# Fitting a nanobody to a LytTR-type domain

How do you cover a greasy patch of protein while satisfying the polar groups around it? That is the problem posed by our target, an HTH LytTR-type domain-containing protein from Chitinophaga caeni. At this site, leucine, isoleucine and aromatic rings lie alongside serine, glutamine and arginine. The first group tends to favor burial, while the second needs hydrogen-bond partners once water is pushed aside.

Every structure and binding outcome here comes from prediction, and nothing has been measured.

Here is the target: MSSRISYFYRDGNNVFIRLITGDDYILNQSLDAIETRLDNRYFFRVTRYMIANHDAIIAYHPLKHGKLGLTLRPEYREPVYVSKPTARKFKQWFEV

And here is the starting nanobody: DVQLVESGGGLVQAGGSLGLSCAASGTTSFLNPLGWYRQAPGKQREMVATSTEYFPPKYADSAKGRFTISRDNAKNTVYLQMNSLKPEDTAVYYCNYRNLLIPPREGDYWGQGTQVTVSS

Predicted complex (target, then binder):
């Protein structure tokens, strides 16, 4: 019954909404356009191809070269990393 | 602030049809999840139908095949067409806005409701 959004992601030429259920729906907007319409208390551009809901990020883990690995709900098909330049801003946002 | 104004309720004979509308203001234009719930005397409020800009509509089992939710995004309005009405459809029908982009308790809003009465 929940339609909670986990993250928005780009795959090829398309952008999708992924719900906590794992269901995907296609959007006709770029991630840049979507980002401007979201409340940044609850959503963060974690990578160039993904904007994640705070509630979708179970944990983060430090990695080599100053990157952060994310554990997402639901799991994304490949590892998701926050880059070194973004890591401080991400931690501040995630830890409120 | 979010405001939801229902209209279209009334008295109708069993087997008849009735259309409800909900004019919304103060909602976000993104996804814009609006829905219809109902509450009969002595019963808990239950979902009837929900709609967003991008997701397929959802219907309660009791509504499938008889009720159709639709929307006019330009007017920020959602409609519920109810056909083949039965006496058990008698209830107060509420419009709901649930902002899917924030925690549920912070983004759940209700209209005042409109009475639908189906006579046998």
């Amino acid at each position: 019954m929940s339609s909670r959004i986990s993250y928005f992601y780009r795959d090829g030429n398309n952008v999708f909404i992924r719900l906590i259920t794992g269901d995907d729906y296609i959007l006709n907007q770029s991630l840049d356009a979507i980002e401007t319409r979201l409340d940044n208390r609850y959503f963060f551009r974690v990578t160039r191809y993904m904007i994640a809901n705070h509630d979708a990020i179970i944990a983060y883990h430090p990695l080599k070269h100053g990157k952060l690995g994310l554990t997402l709900r639901p799991e994304y098909r490949e590892p998701v990393y926050v880059s070194k330049p973004t890591a401080r801003k991400f931690k501040q946002w995630f830890e409120v | 602030d979010v405001q939801l104004v229902e209209s279209g309720g009334g008295l109708v004979q069993a087997g008849g049809s009735l259309g409800l509308s909900c004019a919304a203001s103060g909602t976000t234009s993104f996804l814009n999840p609006l829905g219809w719930y109902r509450q009969a005397p002595g019963k808990q409020r239950e979902m009837v139908a929900t709609s967003t800009e991008y997701f397929p509509p959802k219907y309660a089992d009791s509504a499938k095949g008889r009720f159709t939710i639709s929307r006019d995004n330009a007017k920020n309005t959602v409609y519920l067409q109810m056909n083949s009405l039965k006496p058990e459809d008698t209830a107060v029908y509420y419009c709901n806005y649930r902002n899917l982009l924030i925690p549920p308790r912070e983004g759940d809003y209700w209209g005042q409701g409109t009475q639908v009465t189906v006579s046998s």

We number each chain sequentially, without an antibody numbering scheme. At the outset, the nanobody's CDR1 loop reaches the target's helical residues I34 and R37, CDR2 lies against the strand residues I17, L19 and Y25, and CDR3 meets Y42, F43 and the target's N-terminal stretch. Each candidate is made from the best design so far, the working design, and compared with it. Mutations are always in the nanobody.

## F30E

We begin in CDR1, where F30 rests against the target's F8, I34, R37 and L38, and we replace it with glutamate. The mutation is predicted to be harmful. No reliable binding pose emerges. Glutamate could in principle pair with R37, but a charge probably suits these mostly nonpolar surroundings poorly.

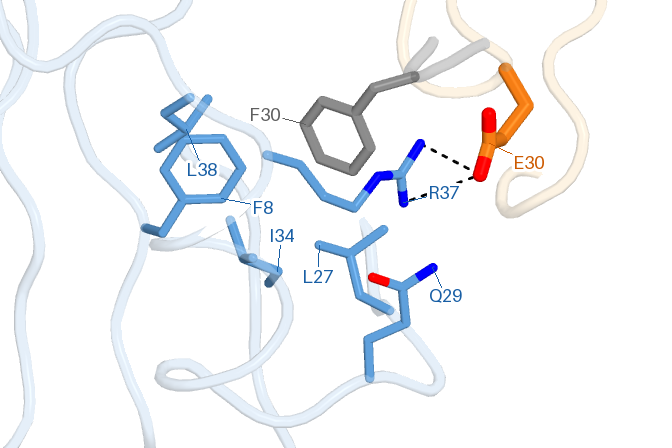
F30E near target F8, I34, R37 and L38, with the old side chain gray, the new one orange and target residues blue. These views use one predicted model apiece and draw its polar contacts as dashes; the text counts only contacts that most of the models share.

## P104F

Over in CDR3, P104 only grazes the target's R4. Putting phenylalanine here is predicted to be harmful, and the nanobody's placement becomes uncertain. Perhaps this part of the loop cannot accommodate a bulky ring.

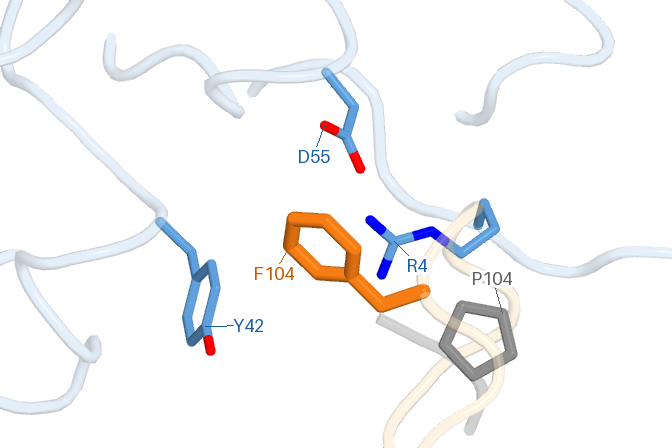
P104F laid onto the earlier design's pose, with target R4, Y42 and D55.

## K58Y

K58, in CDR2, brushes the target's S2 and S3. What about tyrosine? The prediction is that it is harmful. We have no dependable pose to inspect, though a flexible, charged lysine plausibly suits this polar edge better than a stiff ring does.

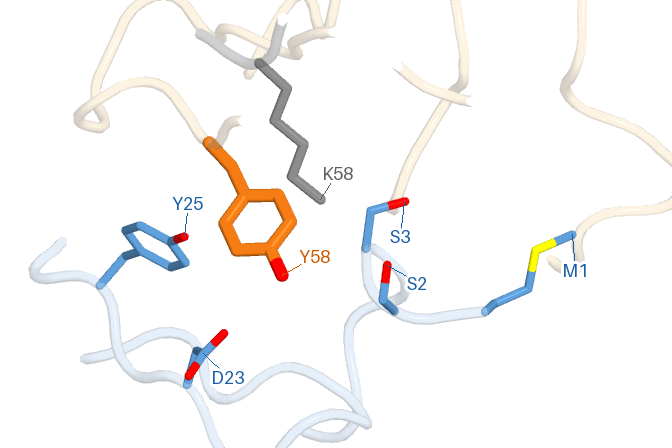
K58Y with target M1, S2, S3, D23 and Y25.

## P33E

Next, glutamate replaces P33, a CDR1 residue with no consistent target contact. This is predicted to be very helpful, and the candidate becomes our working design.

E33 forms a hydrogen bond to the target's S3, and other contacts shift. The nanobody's L31 gains target F8 and I17, and its Y54 also reaches I17. Meanwhile, F30 leaves target F8, Y54 loses its hydrogen bond to target Q29, and L100 loses its backbone hydrogen bond to target R4. A carboxylate is a natural partner for a serine hydroxyl, but removing proline may also let the loop settle differently.

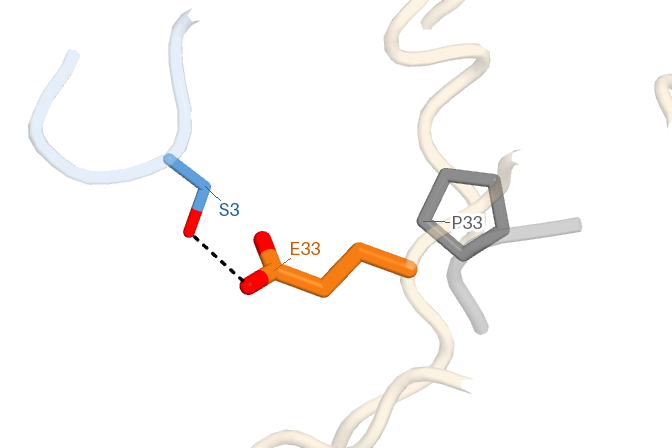
P33E beside the target's S3.

## E33L

Now we exchange that glutamate, with its bond to target S3, for leucine. The swap is predicted to be harmful, so E33 stays. Leucine hardly reaches S3, and that serine also loses a hydrogen bond from the nanobody's K58 and packing from its L100. Since both versions lack proline, the comparison suggests that glutamate's polar group itself helps organize this corner.

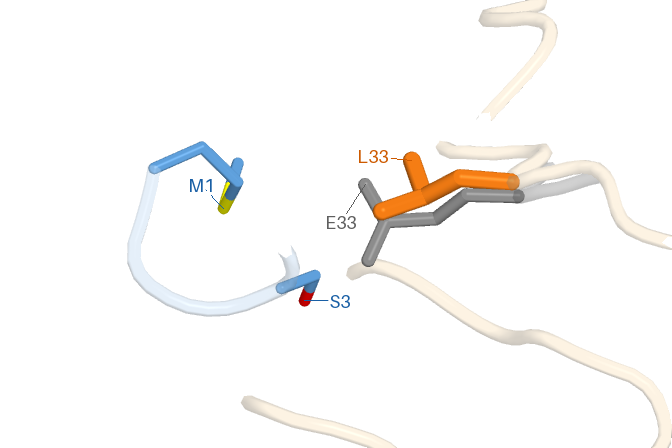
E33L with target M1 and S3.

## P104E

We return to P104 and its glancing contact with target R4, this time with glutamate. It is predicted to be harmless, with no real gain, and we keep proline. E104 finds no lasting partner, despite the nearby arginine. Proline seems dispensable here, so the earlier trouble may lie with phenylalanine, although that candidate also lacks E33.

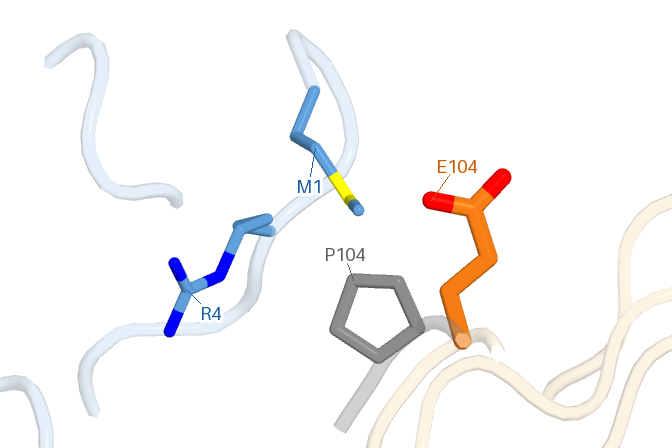
P104E with target M1 and R4.

## F55M and P103G

This candidate changes two loops. F55 in CDR2, lying against target I17, L19 and Y25, becomes methionine, while P103 in CDR3, lying against target Y42, becomes glycine. Together they are predicted to be very harmful.

M55 keeps L19 and Y25 but loses I17, and G103 only skims Y42. Elsewhere, the nanobody's F30 trades target L38 for Q29, its L31 trades I5 for L27, and its Y54 trades L27 for Y25. Thinner packing and a looser CDR3 could both contribute, and we cannot separate them.

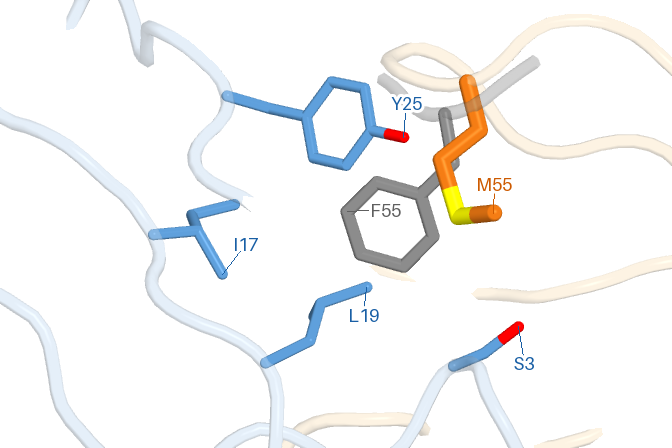
F55M with target S3, I17, L19 and Y25.

## P56V

P56 in CDR2 sits against the target's Y25. Valine in its place is predicted to be harmful. The new side chain scarcely meets the tyrosine. Proline often nestles well against aromatic rings, and its constrained backbone may also hold this turn in shape.

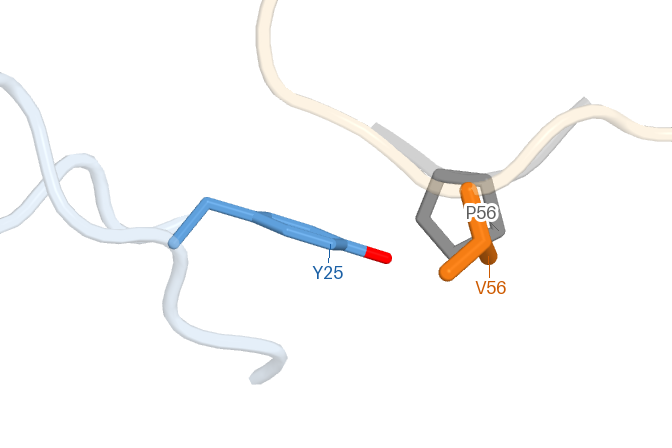
P56V beside the target's Y25.

## F30Q and Y54R

Here glutamine replaces F30, which now rests on target R37 and L38, and arginine replaces CDR2's Y54, which covers target I17 and L27. The prediction for the pair is strongly harmful, and no convincing pose remains. Both mutations put very polar groups where rings meet hydrocarbon, a plausible cost that this candidate alone cannot apportion.

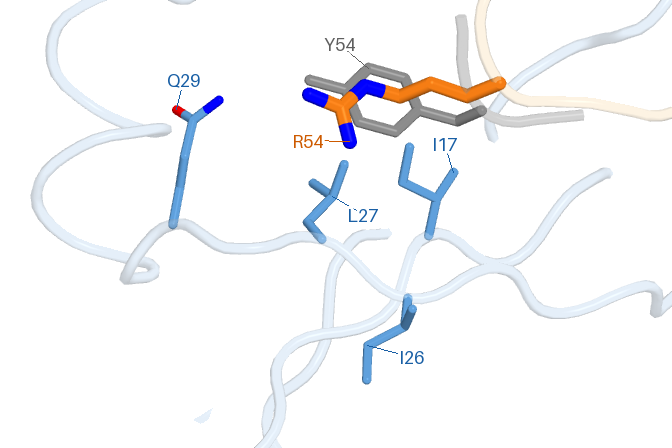
Y54R with target I17, I26, L27 and Q29.

## F30Q

Now take F30Q alone, changing the ring that meets target R37 and L38 while leaving Y54 intact. It is predicted to be very harmful. Again the pose is unresolved, so this mutation suffices for a large loss, and the effect of Y54R stays unknown. With both glutamate and neutral glutamine faring poorly, the likely problem is the loss of a large nonpolar surface.

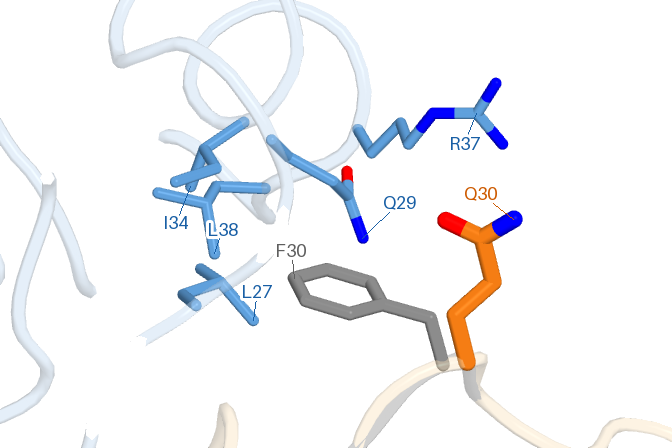
F30Q with target L27, Q29, I34, R37 and L38.

## Y54G and I102F

Suppose we shrink one residue and enlarge another. Y54, against target I17 and L27, becomes glycine, and CDR3's I102, against target Y42, becomes phenylalanine. This combination is predicted to be severely harmful. Without a trustworthy pose, we can only speculate that glycine leaves a gap, that phenylalanine crowds Y42, or both.

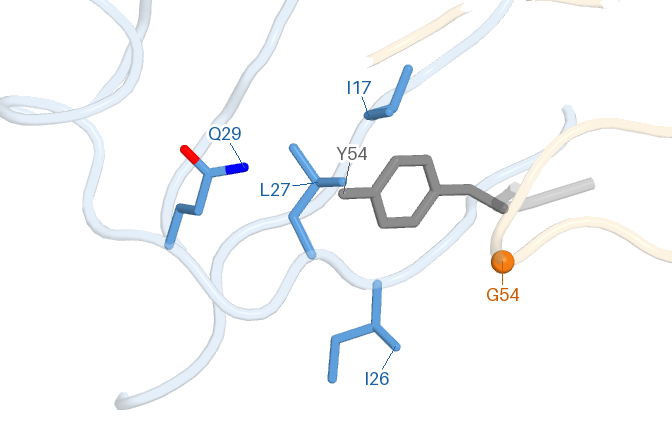
Y54G with target I17, I26, L27 and Q29.

## I102V and D108N

This time I102, on target Y42, becomes valine, and D108, a CDR3 residue without a stable target contact, becomes asparagine. The pair is predicted to be helpful, and both mutations join E33 in the working design.

V102 still lies against Y42, and N108 still has no regular partner on the target, so the contacts do not explain the gain. Either the smaller side chain or the removal of a negative charge might matter.

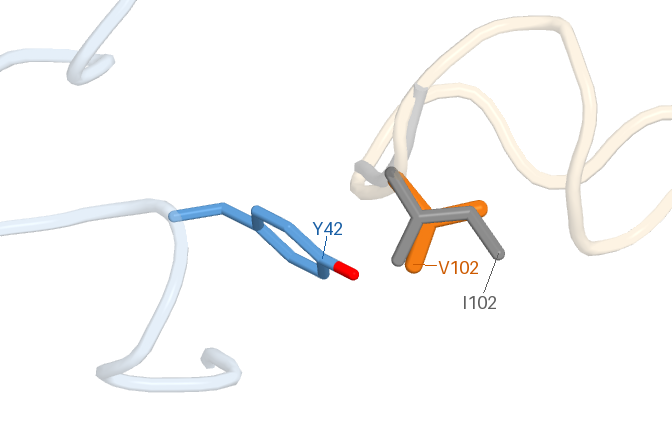
I102V beside the target's Y42.

## L34M

The nanobody's L34, in CDR1, makes no sustained contact with the target. Methionine here is predicted to be harmless, leaving things about level, and we do not carry it forward. M34 does not engage the target either, so this probably amounts to a mild hydrophobic swap outside the interface.

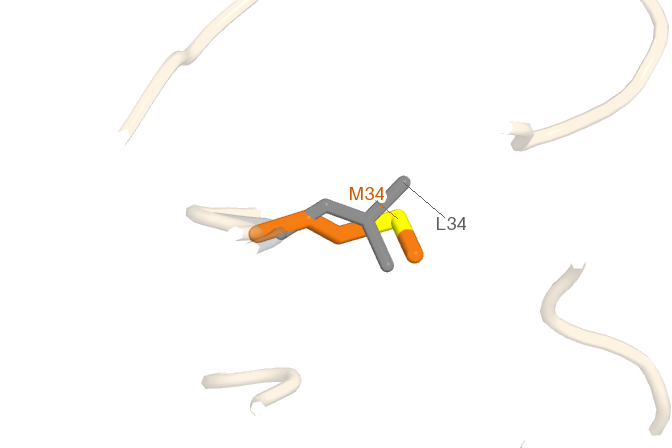
L34M, with no target residue close enough to draw.

## L34M and P57T

We try L34M again, now with threonine replacing P57 in CDR2. Neither original residue holds on to the target. The predicted effect is neutral, and the working design stands. Neither replacement picks up a contact, which may explain why this proline can change while its neighbor P56 is more sensitive.

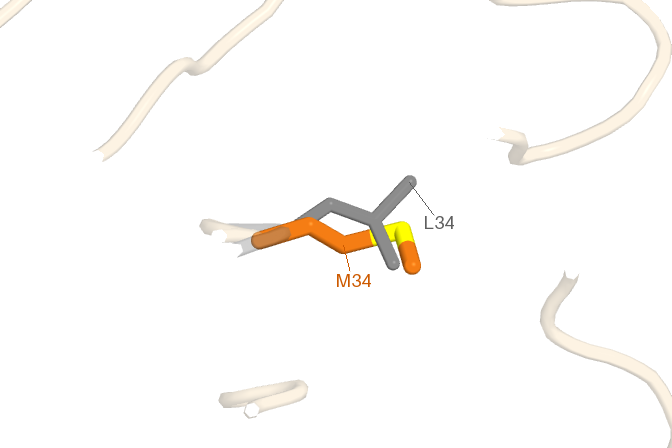
L34M in the paired candidate, with no target residue near enough to show.

## R98H and L101V

In CDR3, R98 lightly touches target S3, while L101 nestles against target F8, L38 and F43. They become histidine and valine, respectively. The two are predicted to be harmless together, but offer no advance and are set aside.

H98 rests on target S2, V101 keeps L38 and F43 but loses F8, and the nanobody's F55 loses target I5. The new contact may offset the losses, or those losses may simply cost little.

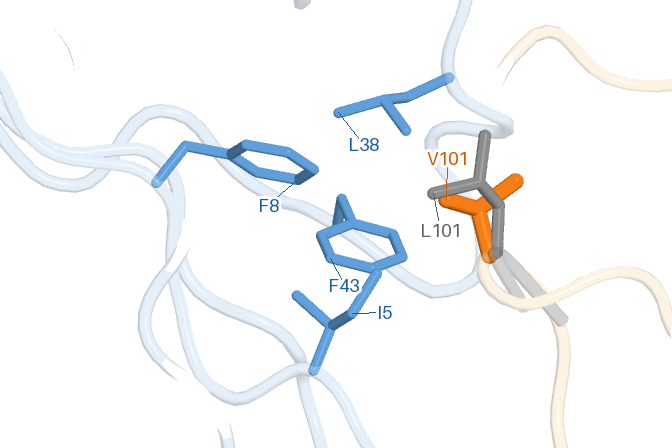
L101V with target I5, F8, L38 and F43.

## E106I

CDR3's E106 makes a hydrogen bond to the target's Y42. What happens with isoleucine? The mutation is predicted to make little difference, and we retain glutamate. I106 cannot form that side-chain bond and only brushes Y42. The bond may be worth little because water can satisfy both partners nearly as well.

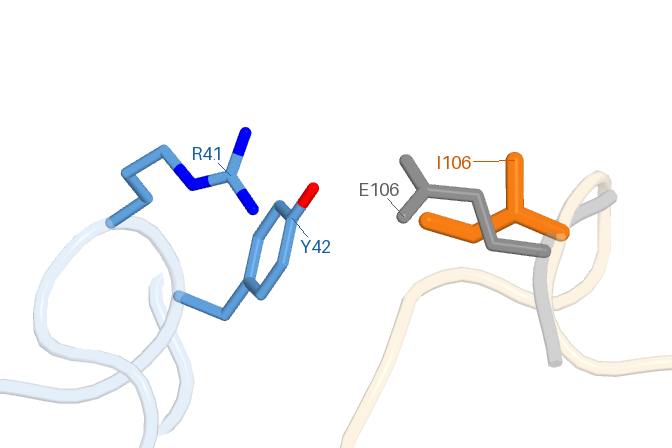
E106I with target R41 and Y42.

## R98T

Now R98, with its faint touch on target S3, changes alone to threonine. The prediction is harmless but no better, so arginine stays. T98 just grazes target S2. Together with the histidine candidate, this suggests that the interface asks little of the long, charged side chain.

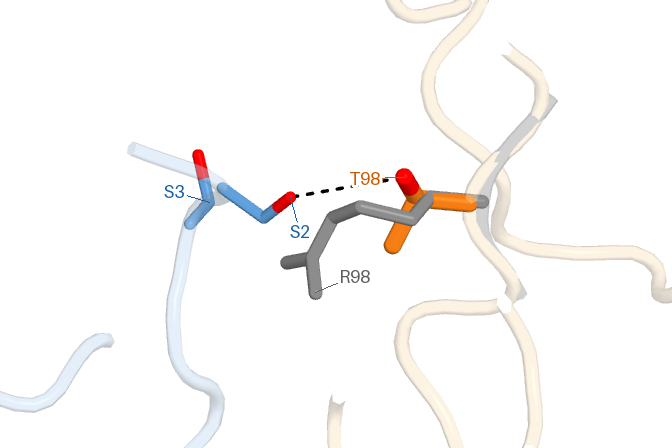
R98T with target S2 and S3.

## F55G

In the working design, F55 spreads across target S3, I5, I17, L19 and Y25. We replace it with glycine. Surprisingly, this is predicted to be harmless, though it brings no gain and is not kept.

G55 has only a slight contact with Y25. The nanobody's Y54 moves from target L27 to Y25, its F30 gains target Q29, and its L31 loses target I5 and I17. Glycine's flexibility may permit a rearrangement that makes up for the missing ring.

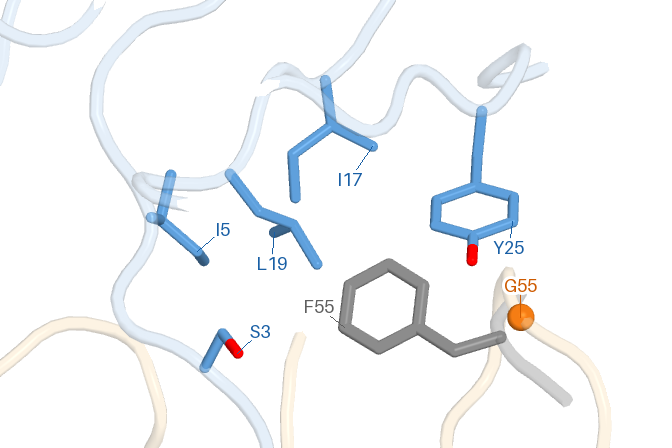
F55G with target S3, I5, I17, L19 and Y25.

## F55V

Take the same F55, with the same reach from target S3 to Y25, and substitute valine. This one is predicted to be very harmful. V55 retains only Y25, and the nanobody's P56 loses its packing on that tyrosine. Valine branches close to the backbone, so it may offer neither phenylalanine's reach nor glycine's freedom to adjust. Size alone does not account for this position.

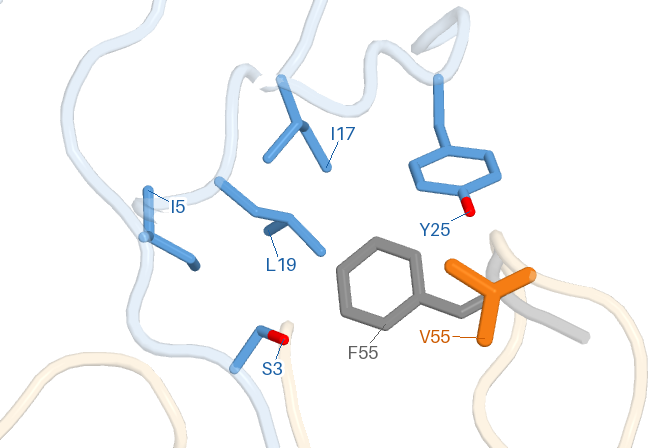
F55V with target S3, I5, I17, L19 and Y25.

## P33E, I102V and D108N together

The best design overall carries P33E, I102V and D108N. It is predicted to be far better than the starting nanobody, with a confidently modelled interface.

Its sequence is: DVQLVESGGGLVQAGGSLGLSCAASGTTSFLNELGWYRQAPGKQREMVATSTEYFPPKYADSAKGRFTISRDNAKNTVYLQMNSLKPEDTAVYYCNYRNLLVPPREGNYWGQGTQVTVSS

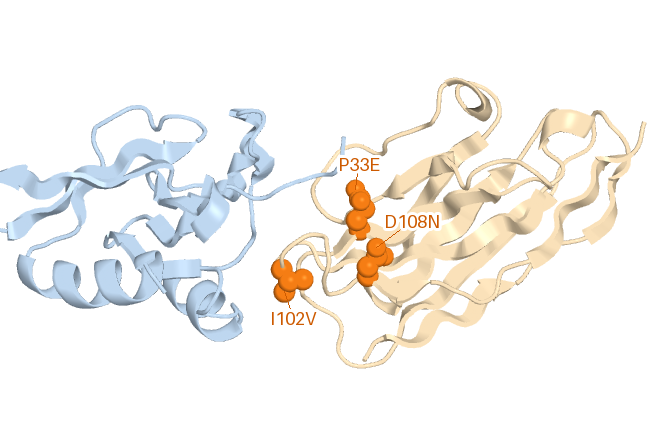
The whole final complex, with the target pale blue, the nanobody pale orange and side chains that differ from the start as orange spheres.

So what does this target want? The predictions favor broad nonpolar coverage from all three loops. In CDR1, F30 covers target R37 and L38, and L31 covers target I5, F8 and I17. In CDR2, the rings of Y54, F55 and P56 span target I17, L19, Y25 and L27. In CDR3, aliphatic L101 meets target F8, L38 and F43, while compact V102 and P103 meet target Y42. The support for V102 and N108 applies only to the pair.

Near the target's N-terminus, the predictions favor polar side chains: lysine at nanobody position 58, bonding to target S3 and the backbone of M1, and glutamate at 33. Glutamate's own bond to S3 appears when it is introduced, but is not among the final design's main contacts.

They argue against glutamate or glutamine at nanobody position 30, leucine at 33, valine at 55 or 56, and aromatic rings at 58 or 104. Replacing Y54 or P103 looks risky, though the evidence comes only from paired mutations. Positions 34, 57, 98 and 106 appear more forgiving. At 55, the predictions favor keeping the ring but tolerate glycine, so judge a replacement by how its neighbors respond as well as by what it touches.